The starting design is a 91-residue minibinder that lays its second and third helices against a largely helical patch of a FAS1-like dehydratase domain-containing protein.

Target: MEVQQLNGQELPTGEISVERWKAFLWADATRNDEDAYRYEERAAELGEDGQLVPPTLCQHVAFEATGGIEATLGQVSDDWKSGAALGQLRVEFHAPMHVDEPYRVTGEIANIEQKDGSQGKLTIITYAYEVTTTDDEPVYDLEADLILMDT

Starting binder: NNEDNKKEVIKIFKEIIKLLKELKKAVKNGGDPKEVERLYEEMQKNAERFIIVVRKNGDDDDDKDEIMKFAIIQILDEAQKLVKKYKKKNQ

Computed backbone of the complex, before any changes:
């Protein structure tokens, strides 16, 4: 399949919530010392109505909500497991995310670029995501570059 | 005390793996949804306890603890997907 034909293709729309354990463990694994990502009580001290979700989960949340790696990469490459890497992430936050709250995610393939790299040809696929509350209030916008290495 | 904490870390990690195996079996055998939820919740509690015990070891730990943190995240992601699929199947 010609990869350029996928440009503009919509991903499955999804709904997702982040559970407490994921925010907790992600904050700890990424050495984030803000305990509002671990404990609701600390988040309340900061004026938040619920435990916060680390911003560093933004790509994981958007990716999982829109069908995960199989839905996004399976259409682009038959061998994504051996030659795919995450590139640049570009995110704009409008509001914080809270644990156990539902969010709506839409996404699309926004751009496909092919380049000559040091290790052969690279295909750079840009996924664009929109994350909102279920009432369509904006939470964040994300572009994520995925790099396929095909030599 | 650091030796006791290191033994406890490994014990908790093994318990999380055991709970995943029990969860997989419960899902495969069409087990009680309440038991599936209990196993998932127990995994979450053990994962948080793992982090608390690891923190008592201080900063002179090795790369093994870091690897286990990411492994636990992956294990719980697998468990979460199983539980979500099971709930959907039983709606």
């Amino acid at each position: 399949m010609e990869v350029q034909q996928l440009n503009g293709q919509e991903l499955p729309t999804g709904e997702i919530s982040v559970e407490r354990w994921k925010a907790f463990l992600w904050a700890d694994a990424t050495r984030n010392d803000e305990d509002a990502y671990r404990y609701e009580e600390r988040a309340a001290e900061l004026g938040e109505d619920g435990q916060l979700v680390p911003p560093t989960l933004c790509q994981h949340v958007a990716f999982e909500a829109t069908g995960g790696i199989e839905a996004t990469l399976g259409q682009v490459s038959d061998d994504w497991k051996s030659g795919a890497a995450l590139g640049q992430l570009r995110v704009e936050f409008h509001a914080p995310m809270h644990v156990d709250e539902p969010y709506r995610v839409t996404g699309e393939i926004a751009n496909i670029e092919q380049k000559d790299g040091s290790q052969g040809k690279l295909t750079i696929i840009t996924y664009a995501y929109e994350v909102t509350t279920t009432d369509d209030e904006p939470v964040y916008d994300l572009e994520a570059d995925l790099i396929l290495m095909d030599t | 005390n650091n030796e006791d904490n290191k033994k406890e870390v490994i014990k908790i990690f093994k318990e999380i793996i055991k709970l995943l195996k029990e969860l997989k079996k419960a899902v495969k055998n069409g087990g009680d949804p309440k038991e599936v939820e209990r196993l998932y919740e127990e995994m979450q509690k053990n994962a948080e306890r793992f982090i608390i015990v690891v923190r008592k070891n201080g900063d002179d730990d090795d790369d093994k603890d870091e690897i286990m943190k990411f492994a636990i995240i992956q294990i719980l992601d697998e468990a979460q997907k199983l539980v979500k699929k099971y709930k959907k199947k039983n709606q």

Binder Ala47, Ile51, Phe70, Ile73 and Leu76 cover a nonpolar surface formed by target Trp21, Phe24, Leu25 and Ala29. Around it, binder Glu48, Lys69, Asp77 and Lys81 form salt bridges with target Arg20, Asp28, Lys22 and Glu64, respectively. All structures and binding outcomes here are computed, not measured. Each trial mutates the reference, meaning the best design so far.

## Trial 1

Problem: Does Q44R/R55Y/D77N make a better or worse binder?

Solution: Worse, by prediction. Arg44 gains a salt bridge to target Glu19, and Tyr55 lies against target Phe24 and Tyr39. However, Asn77 reduces the salt bridge with target Lys22 to a hydrogen bond. The three effects cannot be separated.

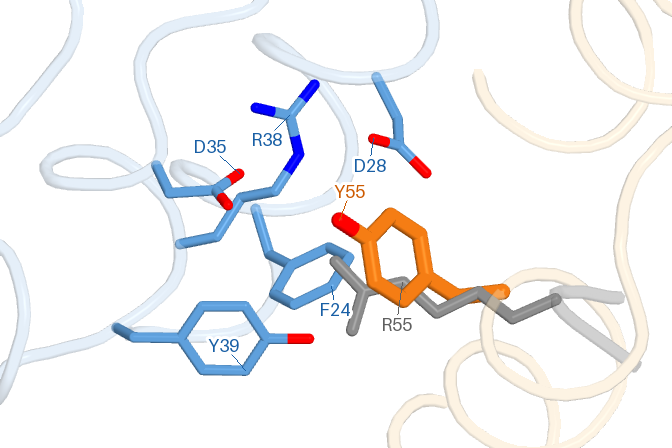
R55Y near target Phe24 and Tyr39, with the old side chain gray, the new one orange and target residues blue. The close-ups each come from a single predicted structure, whose polar contacts are dashed; some don't hold up in repeat predictions, and the text doesn't count them.

## Trial 2

Problem: Identify the impact of E48K/L76F/D77K on binding strength.

Solution: Predicted strength falls sharply, and no reliable binding mode emerges. Glu48 and Asp77 pair with target Arg20 and Lys22 in the reference, so lysines plausibly turn attraction into repulsion. Phe76 also adds bulk where leucine meets target Trp21.

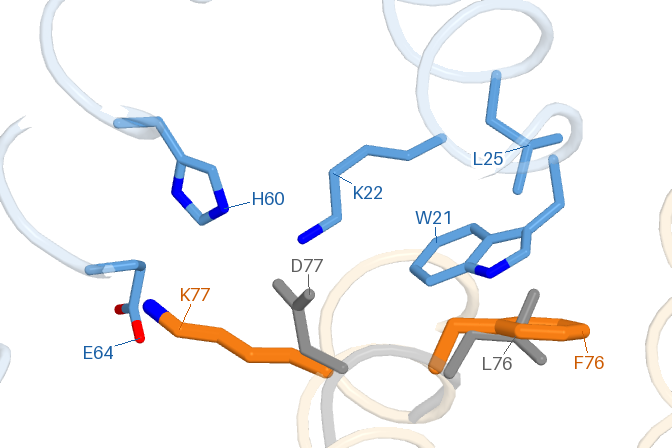
D77K and L76F near target Trp21 and Lys22.

## Trial 3

Problem: Which binds more tightly, Q44E/L76F/Q80R or the reference?

Solution: The reference is predicted to. Glu44 leaves target Trp21 and sits near the like-charged Glu19, while Phe76 keeps the Trp21 contact. Arg80 bridges target Glu19 and Glu64 but approaches the positive Lys22. Binder Tyr40 also loses its hydrogen bonds.

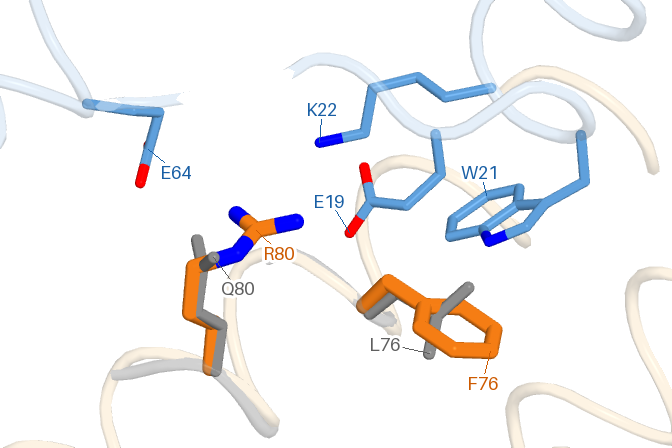
Q80R and L76F near target Glu19, Trp21, Lys22 and Glu64.

## Trial 4

Problem: Does I51L improve or weaken the binder?

Solution: It is predicted to weaken it greatly, leaving its placement uncertain. Ile51, in helix 2, nestles against target Phe24, Leu25 and Asp28. Leucine is similarly hydrophobic but branches farther from the backbone, suggesting that shape matters here.

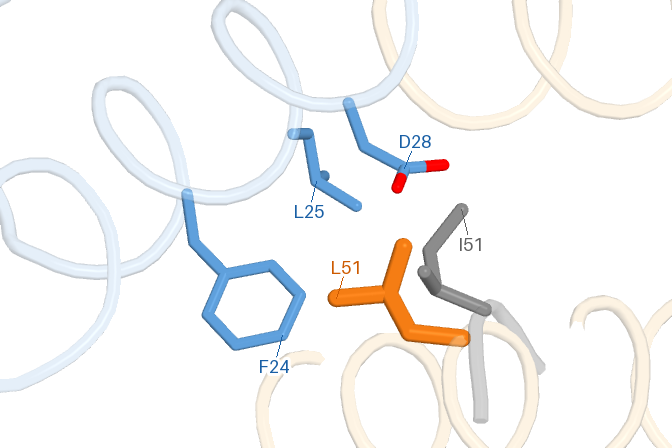
I51L near target Phe24, Leu25 and Asp28.

## Trial 5

Problem: What does I51N do to binding strength?

Solution: Predicted strength decreases. Asn51 still touches target Phe24 but gives up Leu25 and Asp28. A polar amide is probably a poor cover for this mostly nonpolar patch.

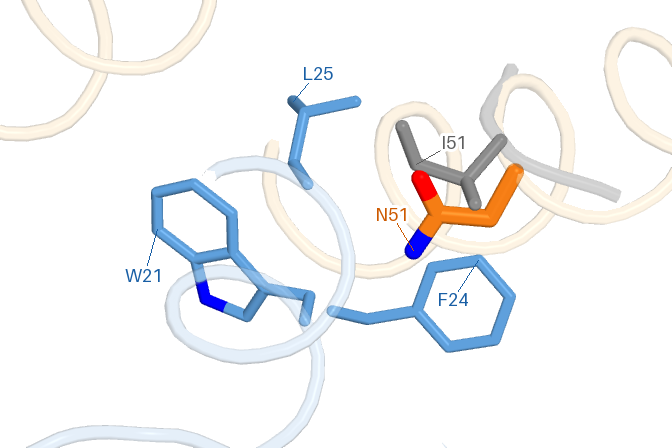
I51N near target Trp21, Phe24 and Leu25.

## Trial 6

Problem: Compare R55Y with the reference: which binds more tightly?

Solution: The model strongly prefers the reference and cannot place the variant reliably. Tyrosine removes the like-charge pairing of binder Arg55 with target Arg38, yet this does not help. The ring finds room in trial 1, so contacts offer no simple explanation.

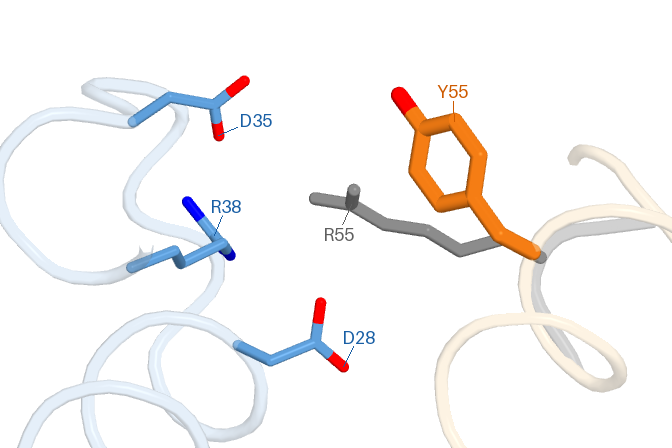
R55Y near target Asp28, Asp35 and Arg38.

## Trial 7

Problem: Is Q44Y/I73L/Q80D a better or worse binder?

Solution: Much worse, by prediction, with no dependable bound arrangement. In the reference, Gln44 and Gln80 flank target Trp21, and Ile73 rests on target Leu25. Added bulk, altered branching or a new charge could each be responsible.

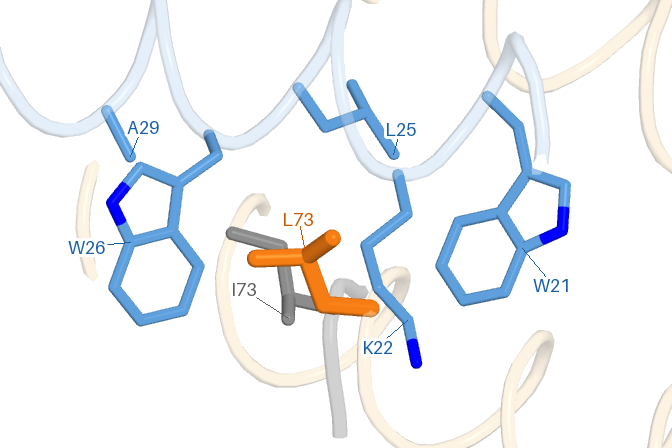
I73L near target Trp21, Leu25 and Trp26.

## Trial 8

Problem: Identify the effect of E48K/Q80H/K81L on binding.

Solution: Computed binding weakens. Lys48 touches target Trp21 but forfeits the salt bridge to Arg20. His80 loses the hydrogen bond to target Lys22, and Leu81 abandons target Glu64. These lost polar partners are a likely cost.

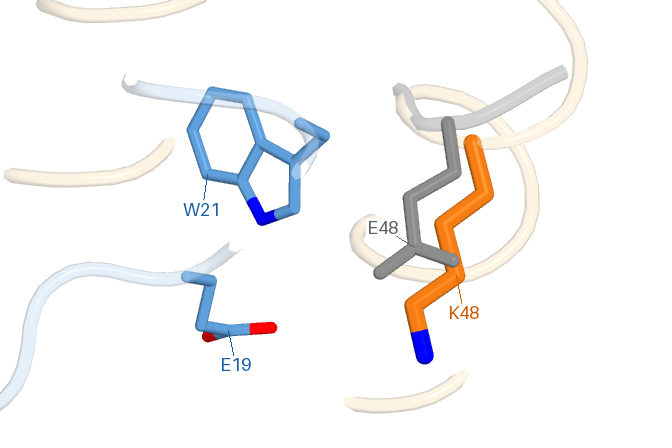
E48K near target Glu19 and Trp21.

## Trial 9

Problem: Which holds the target more tightly, R55K or the reference?

Solution: Neither; the predictions are about equal. Lys55 gains a salt bridge to target Asp28 but stays near target Arg38, so attraction and repulsion may roughly balance.

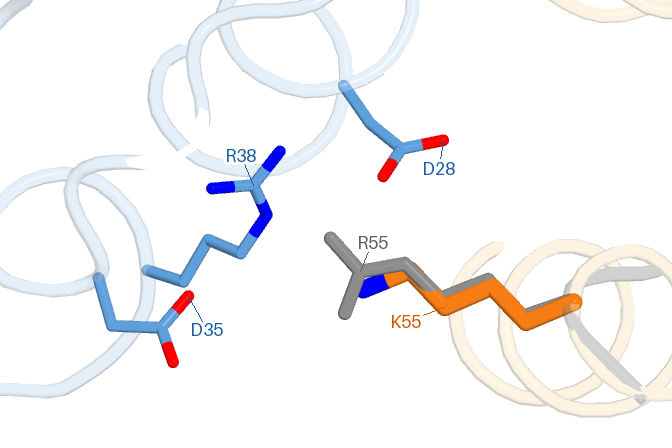
R55K near target Asp28, Asp35 and Arg38.

## Trial 10

Problem: Does Y40F/Q44R/D77E make the binder better or worse?

Solution: Worse, the model predicts. Arg44 pairs with target Glu19. Glu77 keeps its bridge to target Lys22 and reaches His60, but nears the acidic Glu64. Phe40, lacking tyrosine's hydroxyl, loses the hydrogen bonds to target Glu19 and Trp21, which may contribute.

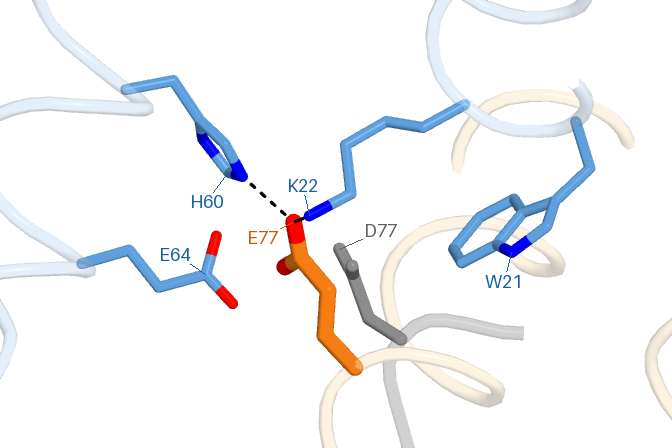
D77E near target Lys22, His60 and Glu64.

## Trial 11

Problem: How does I51N/L76M/D77Q affect binding strength?

Solution: Predicted strength drops steeply, with no trustworthy docking. Asn51 is already unfavorable alone. Changing the contact with target Trp21 at position 76 and removing the charge facing target Lys22 at 77 may compound the harm.

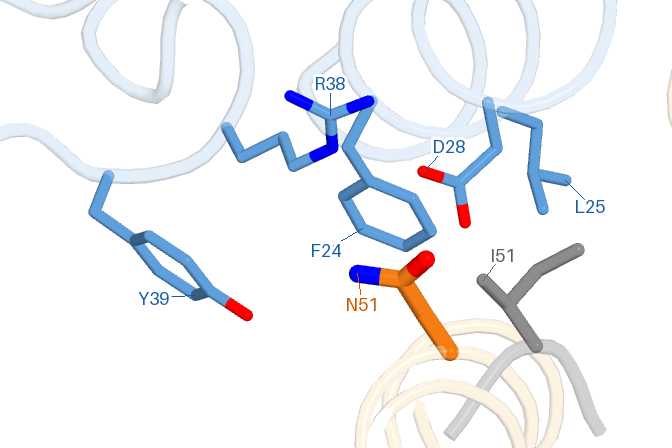
I51N near target Phe24, Leu25 and Asp28.

## Trial 12

Problem: Compare E66I with the reference: which binds more tightly?

Solution: E66I is predicted to, and becomes the reference. Both side chains, in helix 3, only graze target Ala29 and Arg31, so contacts do not explain the gain. A nonpolar residue may simply suit the edge of the Ala29 patch.

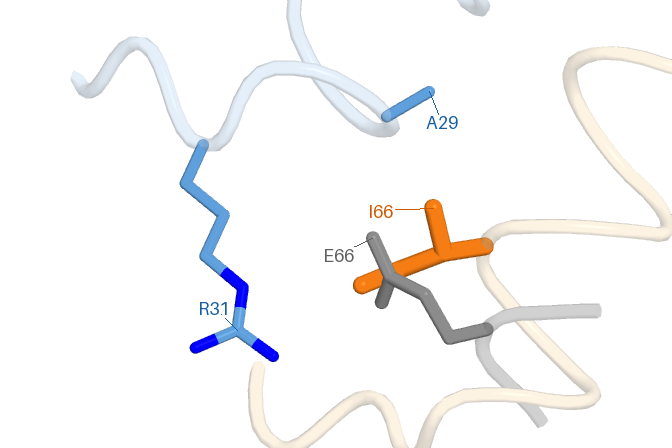
E66I near target Ala29 and Arg31.

## Trial 13

Problem: Does I66K/F70G/D77Y give a better or worse binder?

Solution: A far worse one, by prediction. Lys66 brings positive charge toward target Arg31, and Gly70 removes the ring covering target Trp26, Ala29 and Thr30. Tyr77 lies against target Trp21, Lys22 and His60 but loses the salt bridge. Lost nonpolar packing is a plausible contributor.

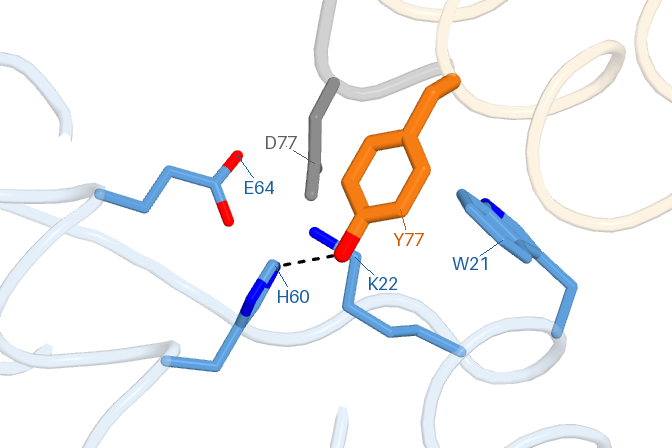
D77Y near target Trp21, Lys22 and His60.

## Trial 14

Problem: Identify the impact of E48S/R55Q/Q80E on binding strength.

Solution: Predicted strength falls greatly. Ser48 cannot bridge to target Arg20. Gln55 touches target Phe24 and Tyr39 but loses the bridge that Arg55 makes to target Asp28 in this reference. Glu80 finds no lasting partner. Every variant lacking Glu48 has fared worse, though always alongside other mutations.

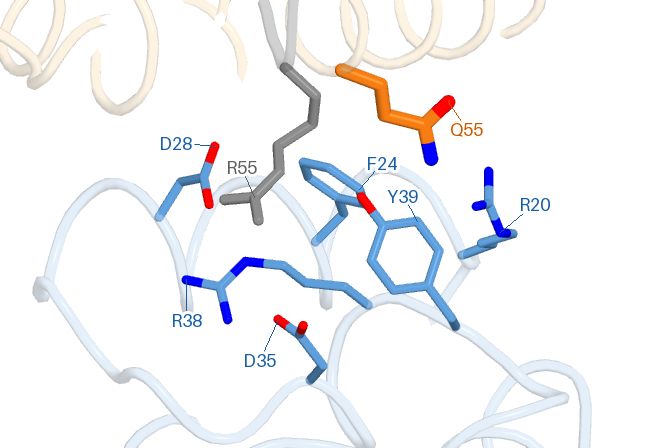
R55Q near target Phe24, Asp28 and Tyr39.

## Trial 15

Problem: Which binds more tightly, I51V/E78A/K81R or the reference?

Solution: The variant, by prediction, and all three mutations carry forward. Val51 contacts target Phe24 and Asp28, where this reference's isoleucine contacts Trp21, Phe24 and Leu25. Arg81 preserves the bridge to target Glu64, and position 78 remains off the interface. Valine keeps isoleucine's branch next to the backbone, which may explain its tolerance, but no single mutation earns the credit.

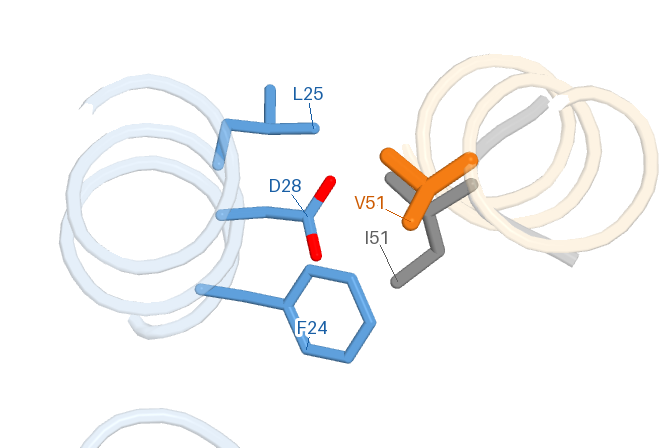
I51V near target Phe24, Leu25 and Asp28.

## Trial 16

Problem: Does Y40H/I73F/L76F improve or weaken the binder?

Solution: It weakens predicted binding greatly. His40 loses tyrosine's hydrogen bonds, and Phe76 stays on target Trp21. Phe73 spreads beyond target Leu25 and Trp26 to Trp21, Lys22 and His60, yet binder residues 44, 47 and 48 lose contacts. The larger rings may disturb how the helices seat.

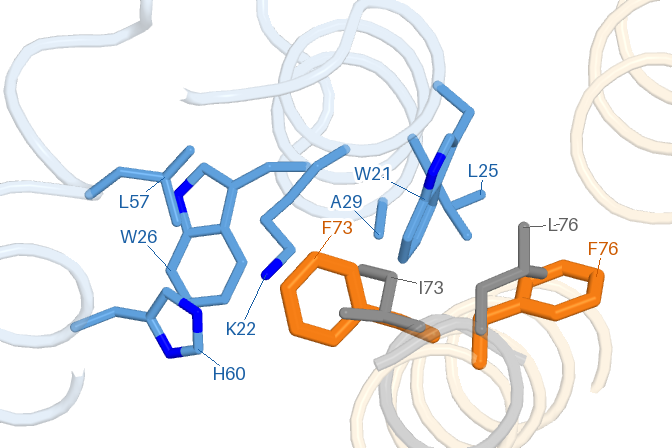
I73F and L76F near target Trp21, Leu25, Trp26 and His60.

## Trial 17

Problem: What is the effect of R55I on binding strength?

Solution: Predicted strength is about unchanged, so the reference stays. Ile55 trades the bridge to target Asp28 and the repulsion from Arg38 for nonpolar contact with Phe24 and Tyr39. Binder Ala47, Glu48 and Phe50 gain packing while Tyr40 lets go, apparently an even exchange.

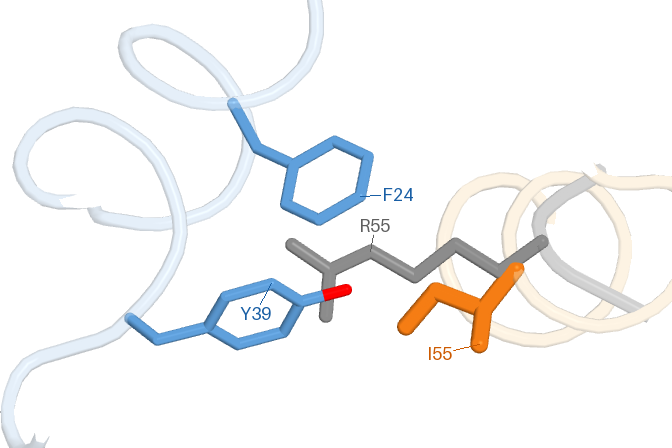
R55I near target Phe24 and Tyr39.

## Trial 18

Problem: Compare R55P/N57M/D77S with the reference: which binds more tightly?

Solution: The variant is predicted to, and becomes the reference. Pro55 rests on target Phe24, while position 57 still makes no stable contact. Ser77 gives up both the bridge to target Lys22 and the repulsion from Glu64. The binder shifts: Tyr40 disengages, Ala47 and Glu48 meet target Trp21, and Phe50 meets Leu25. Similar changes in trial 17 bring no gain, so they alone do not explain this one.

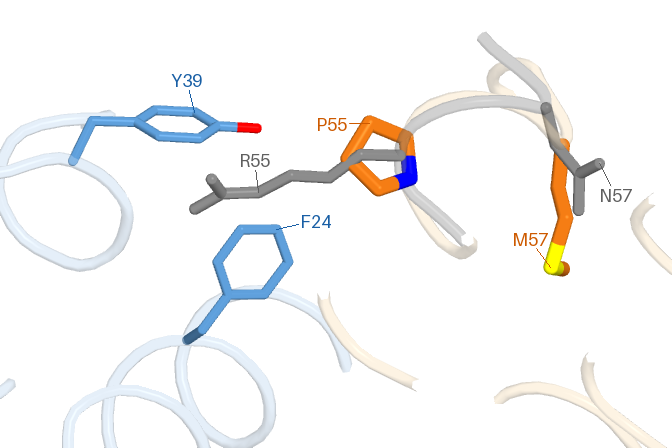
R55P and N57M near target Phe24 and Tyr39.

## The resulting design

The best design overall carries I51V/R55P/N57M/E66I/D77S/E78A/K81R. It is predicted to bind far better than the start, with a confidently modelled interface.

Final binder: NNEDNKKEVIKIFKEIIKLLKELKKAVKNGGDPKEVERLYEEMQKNAERFVIVVPKMGDDDDDKDIIMKFAIIQILSAAQRLVKKYKKKNQ

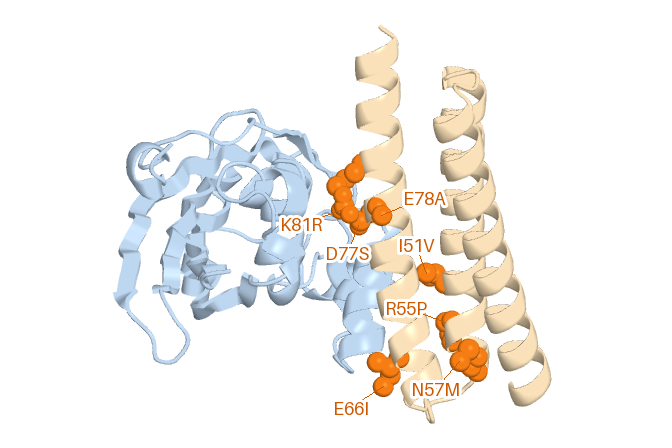
The final complex, with the target pale blue, the binder pale orange and side chains that differ from the start as orange spheres.

## What the target wants

The predictions favor a continuous nonpolar face over target Trp21, Phe24, Leu25, Trp26 and Ala29. Helix 2 supplies Ala47, Phe50, Val51, Val54 and Pro55, and helix 3 supplies Ile66, Phe70, Ile72, Ile73 and Leu76. Position 51 does best with valine or isoleucine, and 66 prefers isoleucine to glutamate.

At the rim, the best design keeps complementary charges: binder Glu48 for target Arg20, Lys69 for Asp28, and Arg81 for Glu64. It manages without Tyr40's hydrogen bonds or an acid at 77, and position 55 needs no charge.

The predictions argue against leucine or asparagine at 51 and tyrosine at 55. Less certainly, since they appear only in combinations, they disfavor phenylalanine at 73 or 76, glycine at 70, and lysines facing target Arg20, Lys22 or Arg31. Fit appears to matter more than simply adding contacts.